# Tuning a minibinder against a DUF2200 protein

The target is a DUF2200 domain-containing protein from Sphingobacteriaceae, or possibly one domain of it.

Target sequence: MDNTRVYKMSFAGVYPHYIQKAEKKGRTKAEVDEIIYWLTGYDEDALQQHLDDKTNFETFFAQAPQINPNVSKITGVICGYRVEEIEDKLMQKIRYLDKLVDELAKGKTMEKILRK

The starting binder is a helical protein of 86 residues: GDDELIDGLIELAHSDDPEAVLEYANKHYARLEDIFNNKPGKLIRRLDKFKEKGIISAKSAEDVLEFLIFLAGLFGFDKFIKYVNQ

Folding the sequences together gives this model.
């Protein structure tokens, strides 16, 4: 896979699609935001700043205060790839986000999504 | 028609400008949703045509397909994901 295309995409460009995916299934923007906070350690203000700055995926994850250590508990398939087997660490973080939003859209509870 | 829309998507996905792909997909969201979910074979056949005509290499066709899978996952086009993974 040529990962450079995804890395150069702005997070702001992709973020509305995560929201739309969740909302089509009766979930909320607030729940998507909570997933992002859990994953990255960002708070509301930091997330908004990255959205305003159109920060690309590479920088967005590089500047994350703390990737949640419980990401190791995220397993399974997203888009045909087992997330735990992804070798490229930046792509893996992107796929963690994809996987958690997919779980939200498929009706999983926030308690189960936000691994403890 | 659908062919022209799909060809445009493939050309942009092959390009070095992923923001252009996202803008294109947003502009044509409803039509692409229908194609990805209800006509995934049509999309794959157009990609195969690009490869057969030598417009893109076999390697590039694989890279384009992977990027289209990423877009499908992002947009929730689950039927396309299922189709390509069967």
């Amino acid at each position: 896979m040529d990962n450079t295309r995804v890395y150069k995409m702005s997070f702001a460009g992709v973020y509305p699609h995560y929201i739309q995916k969740a909302e089509k299934k009766g979930r909320t923007k607030a729940e998507v935001d909570e997933i992002i906070y859990w994953l990255t350690g960002y708070d509301e203000d930091a997330l908004q700043q990255h959205l305003d700055d159109k920060t690309n995926f590479e920088t967005f994850f590089a500047q994350a205060p703390q990737i949640n250590p419980n990401v190791s508990k995220i397993t399974g398939v997203i888009c045909g790839y087992r997330v735990e087997e992804i070798e490229d660490k930046l792509m893996q973080k992107i796929r963690y986000l994809d996987k958690l939003v997919d779980e939200l859209a498929k009706g999983k509870t926030m308690e189960k999504i936000l691994r403890k | 028609g659908d062919d022209e829309l799909i060809d445009g998507l493939i050309e942009l996905a092959h390009s070095d400008d992923p923001e252009a792909v996202l803008e294109y997909a947003n502009k044509h969201y409803a039509r692409l949703e229908d194609i990805f979910n209800n006509k995934p074979g049509k999309l794959i056949r157009r990609l195969d045509k690009f490869k057969e005509k030598g417009i893109i290499s076999a390697k590039s066709a694989e890279d384009v397909l992977e990027f289209l899978i990423f877009l499908a996952g992002l947009f929730g086009f689950d039927k396309f994901i299922k189709y390509v993974n069967q």

The site takes in the target's N-terminus, a hydrophobic surface including Val6, Met9, Val14 and Tyr18, and a loop from Cys79 to Tyr81. Target Arg5, Lys8, His17 and Lys21 add charged and polar groups. The binder approaches mainly with helices 2 and 4.

All structures and outcomes here are computed predictions, not measurements, and real binding may differ. Each round tests one or more swaps on the working design, the best binder so far.

## Round 1

If E66L, F67Y, I69L and F75M go into the binder, is the complex more or less stable?

Far less stable, by prediction, so the starting design stays. All four positions lie on binder helix 4: Glu66 rests against target Met1, Phe67 against Arg5, Val6 and Met9, Ile69 against Cys79, and Phe75 against His17. A tyrosine hydroxyl might be costly to bury at position 67, but the variant cannot be placed reliably, and no single swap can be blamed.

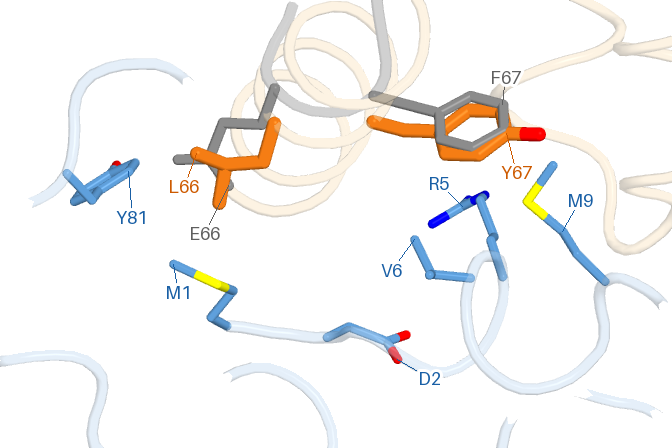
F67Y and E66L near target Met1, Arg5, Val6 and Met9, with old side chains in gray, new ones in orange and target residues in blue. Dashes in these pictures mark polar contacts in a single prediction; a bond that most other predictions lack is treated as absent in the text.

## Round 2

Does the variant with E66L and F75T lose affinity?

Yes, predicted affinity falls, and both swaps are dropped. Leucine removes the binder's charge beside target Met1, while threonine replaces the ring lying against target His17. Either could matter, but the modelled arrangement is too uncertain to reveal new contacts.

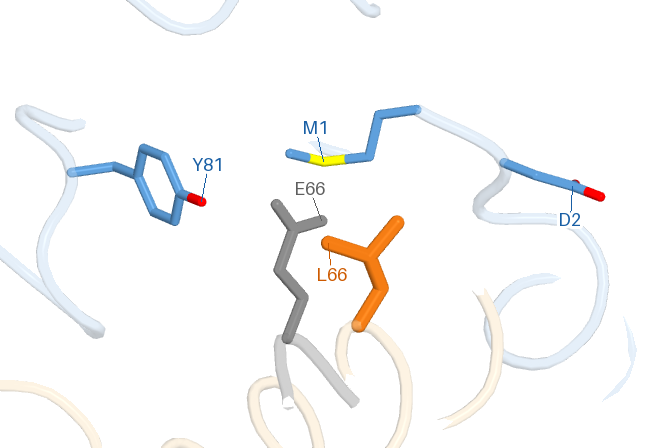
E66L beside target Met1, Asp2 and Tyr81.

## Round 3

Does G73K strengthen binding?

No, binding is predicted to weaken, so glycine stays. Binder Gly73, on helix 4, hydrogen-bonds through its backbone to target Lys21. A long, positive side chain could crowd or repel that lysine, although there is no dependable model of the variant complex to check this against.

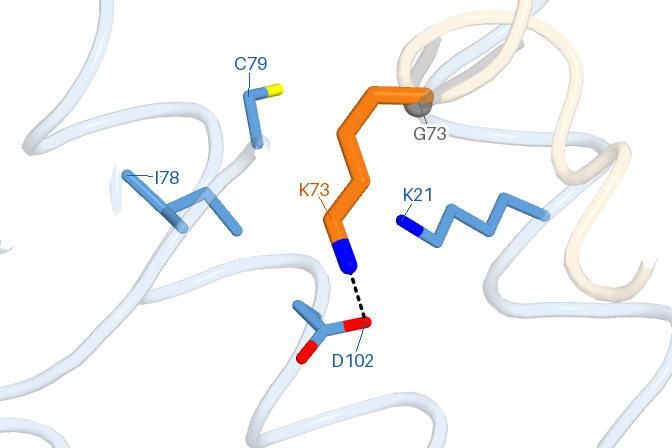
G73K with target Lys21, Ile78, Cys79 and Asp102.

## Round 4

Is the binder improved by E33V, F75I and N85V?

It appears not; predicted binding worsens, and the swaps are discarded. On binder helix 2, Val33 gives up glutamate's salt bridge to target Lys24. Ile75 still meets target His17, and Val85 on helix 5 settles against target Gly80, which asparagine only grazed. Binder Phe70 gains contact with target Met91 and Ile94, while binder Ser15 loses its backbone hydrogen bond to target Arg5. The added packing may not repay the polar losses.

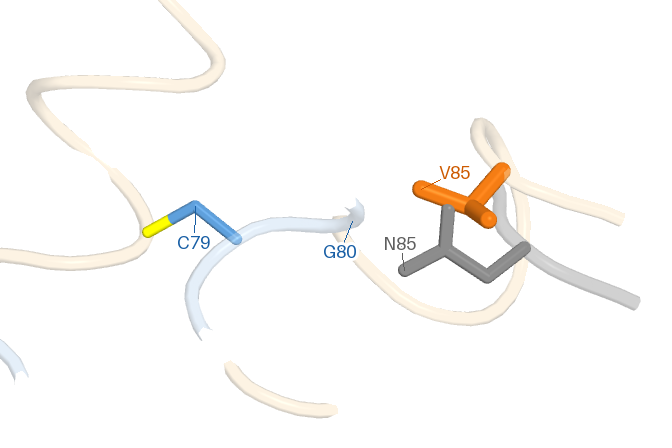
N85V beside target Cys79 and Gly80.

## Round 5

If S15A is made, does binding suffer?

No, it is expected to hold steady, and the working design is unchanged. This helix 1 position loses its backbone hydrogen bond to target Arg5, while binder Phe70 picks up target Ile94. The bond may be worth little, or the changes may cancel.

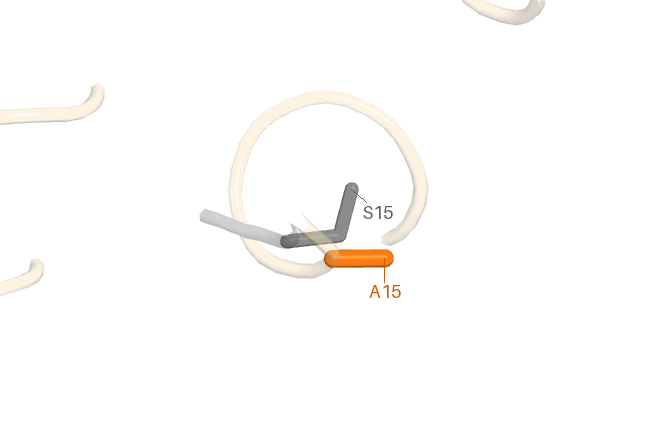
S15A, with no target residue near enough to be drawn.

## Round 6

With D16E in the binder, is the complex more or less stable?

Far more stable, according to the prediction, and the swap enters the working design. In the loop after helix 1, binder Asp16 forms a salt bridge with target Lys8. Glu16 instead lies along target Arg5 and pairs with its charge, despite the like charge of target Asp2 nearby.

Binder Ser15 loses its bond to Arg5, but binder Asp63 gains a hydrogen bond to the Asp2 backbone, and binder Phe70 reaches target Phe57 and Ile94. The extra methylene plausibly lets the acid find a partner while the whole binder seats more snugly.

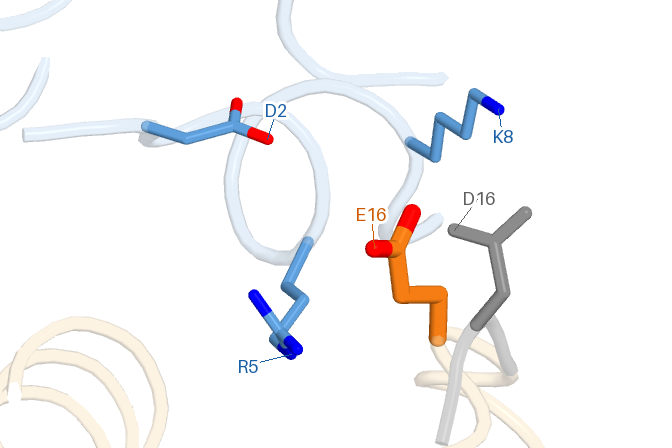
D16E among target Asp2, Arg5 and Lys8.

## Round 7

Does the F67S variant lose affinity?

Yes, the predicted loss is large, so phenylalanine stays. Binder Phe67 covers target Arg5, Val6 and Met9, whereas serine offers only a hydrogen bond to Arg5. Binder His14 and Pro18 also lose their contacts with that arginine, and gains along helix 2 do not compensate. This hydrophobic patch seems to need a large nonpolar partner.

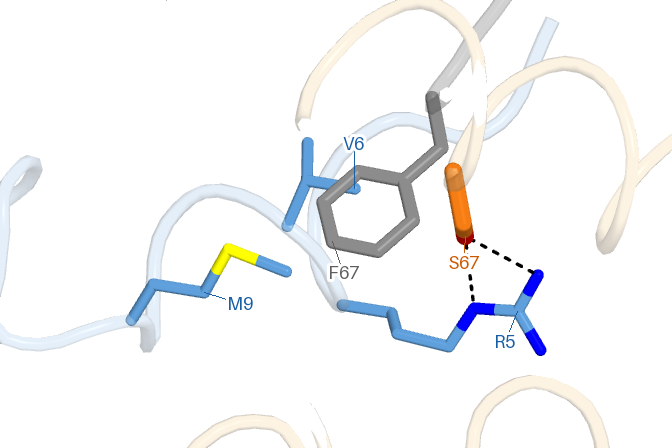
F67S facing target Arg5, Val6 and Met9.

## Round 8

Do E19D, I44V and G76D strengthen binding?

Yes, modelled binding strengthens, and all three are carried forward. On binder helix 2, Asp19 preserves glutamate's hydrogen bonds to the side chain and backbone of target Ser10. Position 44, on helix 3, has no lasting target contact either way. In a binder loop, Asp76 forms a salt bridge with target Lys21, which glycine only brushed. That pairing may help offset lost packing against target Cys79 and Tyr81, but this round isolates no swap.

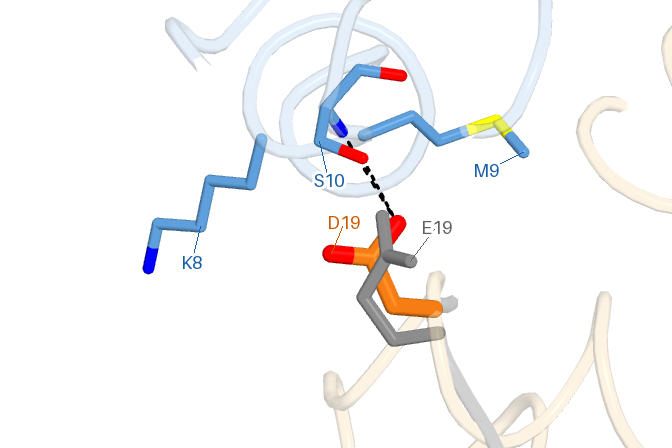
E19D near target Lys8, Met9 and Ser10.

## Round 9

Is the binder improved by S15A and V64I?

It appears so in the prediction, and both join the working design. Binder residue 15 now lacks a steady target contact as either serine or alanine, and Ile64 on helix 4 grazes target Arg5 just as valine does. S15A alone is neutral on an earlier background, which hints at V64I, but the contacts do not explain the gain.

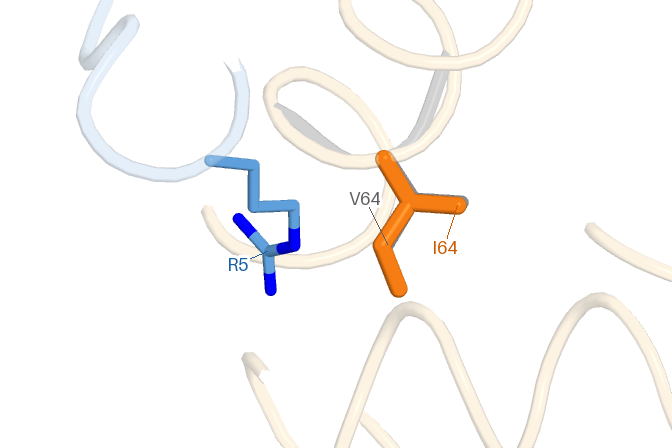
V64I beside target Arg5.

## Round 10

If I69F is made, does binding suffer?

Yes, it is predicted to suffer, so isoleucine stays. Either side chain at this helix 4 position only skims target Cys79, Tyr81 and Arg95, and binder Phe70 adds a contact with target Met91. The larger ring finds no firm packing of its own, but why it does harm is unclear.

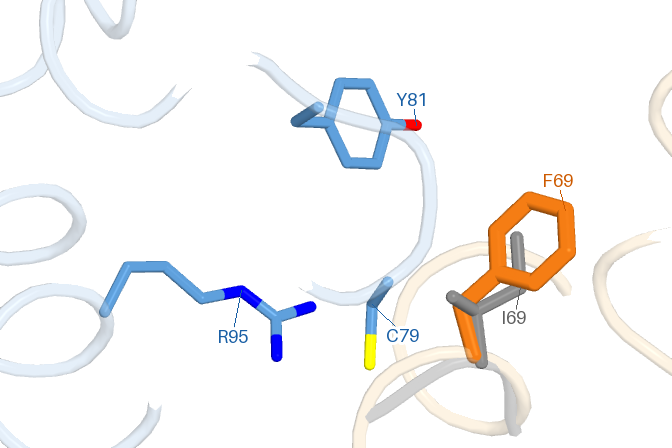
I69F near target Cys79, Tyr81 and Arg95.

## Round 11

If D76T goes into the binder, is the complex more or less stable?

About equally stable, as computed, and the working design keeps Asp76. Threonine gives up the salt bridge and hardly reaches target Lys21. The bridge therefore looks dispensable, perhaps because water competes well for both charges, and it becomes a doubtful explanation for round 8.

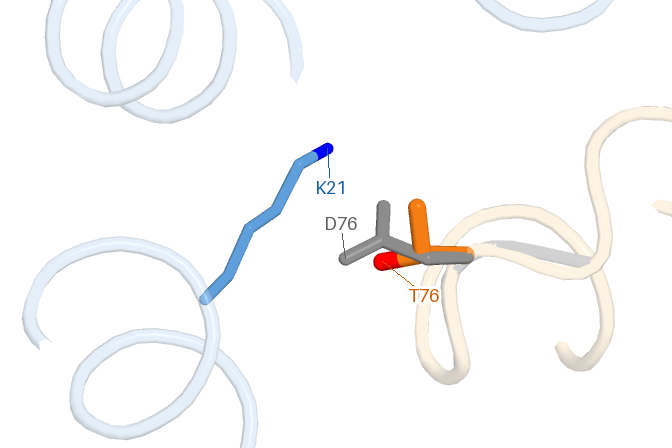
D76T beside target Lys21.

## Round 12

Does the variant with L22V, K59R and D63H lose affinity?

Yes, predicted affinity drops sharply, and none is kept. Binder Leu22, on helix 2, lies against target Met9 and Gly13, which the shorter valine scarcely reaches. On helix 4, Arg59 loses lysine's faint contact with the target's N-terminus, and His63 touches target Asp2 without aspartate's hydrogen bond to its backbone. Binder Glu66 also loses a hydrogen bond to target Tyr81. These losses probably outweigh new contacts made by binder Phe70 and Asp76.

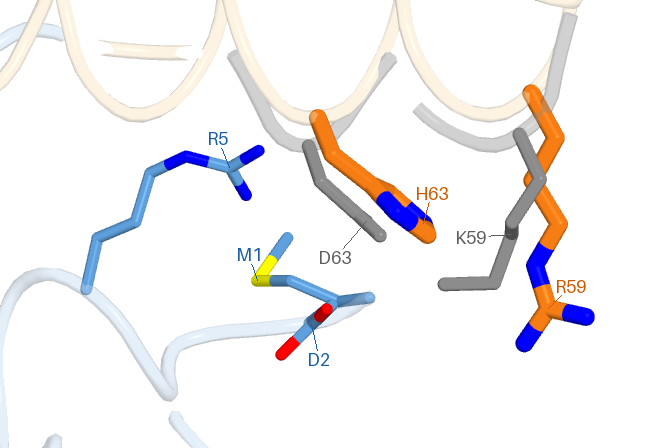
D63H and K59R near target Met1, Asp2 and Arg5.

## Round 13

Do E16Q, P18D and F75H strengthen binding?

No, predicted binding is much weaker, and the working design stands. Binder Glu16, by now lying along target Arg5 and paired with Lys8, becomes a neutral glutamine that just brushes Arg5. Asp18, on helix 2, gains a salt bridge to Arg5 but loses proline's contact with Lys8. His75 adds a hydrogen bond to target His17.

Meanwhile, binder Asp19, Asn26 and Asp63 lose hydrogen bonds to target Ser10, His17 and Asp2, respectively. The new polar contacts seem to come at the expense of the existing network.

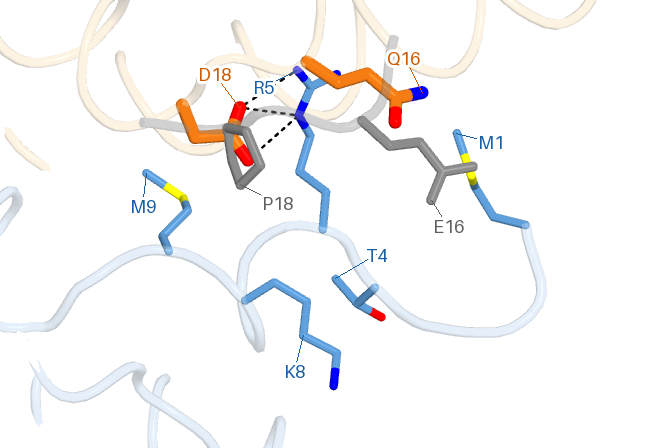
P18D and E16Q near target Arg5, Lys8 and Met9.

## Round 14

Is the binder improved by N26Q and L74N?

It appears not; modelled binding worsens greatly, and both are rejected. On binder helix 2, the longer Gln26 loses asparagine's hydrogen bond to target His17. On helix 4, Leu74 nestles among target Val14, His17 and Tyr18, while Asn74 retains only Val14. An amide probably suits this largely nonpolar spot poorly, though either swap could contribute.

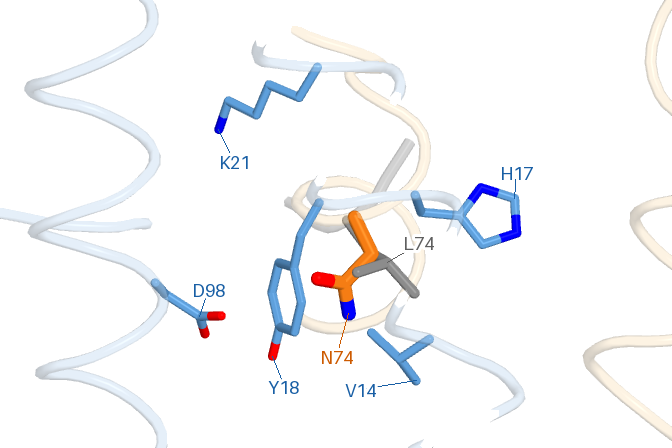
L74N among target Val14, His17 and Tyr18.

## Round 15

If Y29E and L74F are made, does binding suffer?

Yes, it is expected to suffer badly, so neither is adopted. On binder helix 2, Glu29 loses what is by now only a glancing contact between tyrosine and target Lys24. Phe74 keeps target Val14 and Tyr18 and reaches Met9 and Phe57, but leaves His17. Binder Phe70 trades Phe57 for target Met91 and Arg95, and binder Gly73 loses its bond to target Lys21. The ring may be displacing its neighbours.

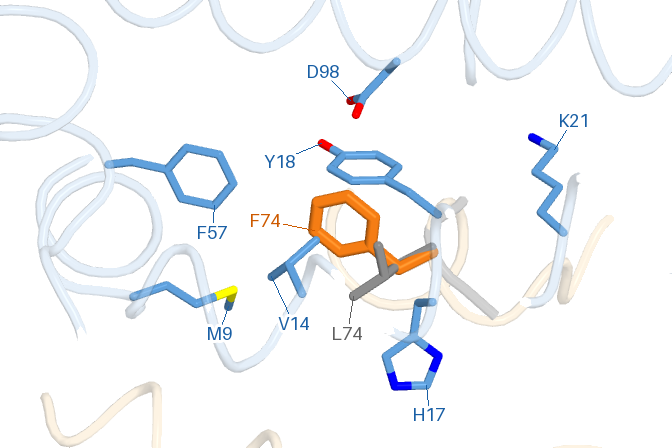
L74F with target Met9, Val14, His17, Tyr18 and Phe57.

## Round 16

With A25V, Y29E, S60D and D76S in the binder, is the complex more or less stable?

More stable, by prediction, and all four are kept. Binder Val25 and Glu29 on helix 2 and Asp60 on helix 4 make no persistent target contact, and their predecessors make little or none. Ser76 gives up the salt bridge to target Lys21, so the contacts leave the gain unexplained. That Y29E is tolerated here points to L74F as the likelier problem in round 15.

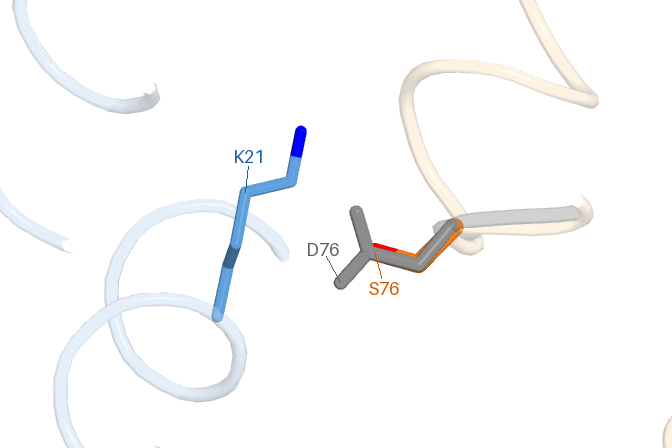
D76S beside target Lys21.

## What the target wants

The best design comes from round 16 and is predicted to bind far better than the start. It carries S15A, D16E, E19D, A25V, Y29E, I44V, S60D, V64I and G76S.

Final sequence: GDDELIDGLIELAHAEDPDAVLEYVNKHEARLEDIFNNKPGKLVRRLDKFKEKGIISAKDAEDILEFLIFLAGLFSFDKFIKYVNQ

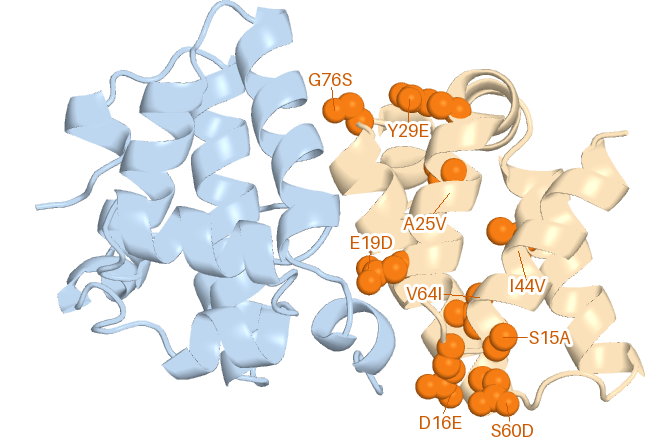
The final complex, with the target in pale blue, the binder in pale orange and side chains that differ from the start as orange spheres.

The predictions favor a hydrophobic face on binder helix 4, with Phe67 and Phe70 over target Val6 and Met9, Leu74 among Val14, His17 and Tyr18, and Phe75 against His17. Binder Pro18 and Leu22 extend this surface. The evidence is most direct for Phe67; Phe70 is never swapped, and the others change only in combinations.

Around that face, they favor glutamate over aspartate at binder position 16, near target Arg5 and Lys8. Short polar side chains at binder positions 19, 26 and 63 supply hydrogen bonds to target Ser10, His17 and Asp2, while a salt bridge from position 76 appears optional.

The predictions disfavor serine at binder position 67, phenylalanine at 69 and lysine in place of Gly73. With less certainty, they also argue against shortening Leu22, replacing Phe75, or making Leu74 polar or bulkier.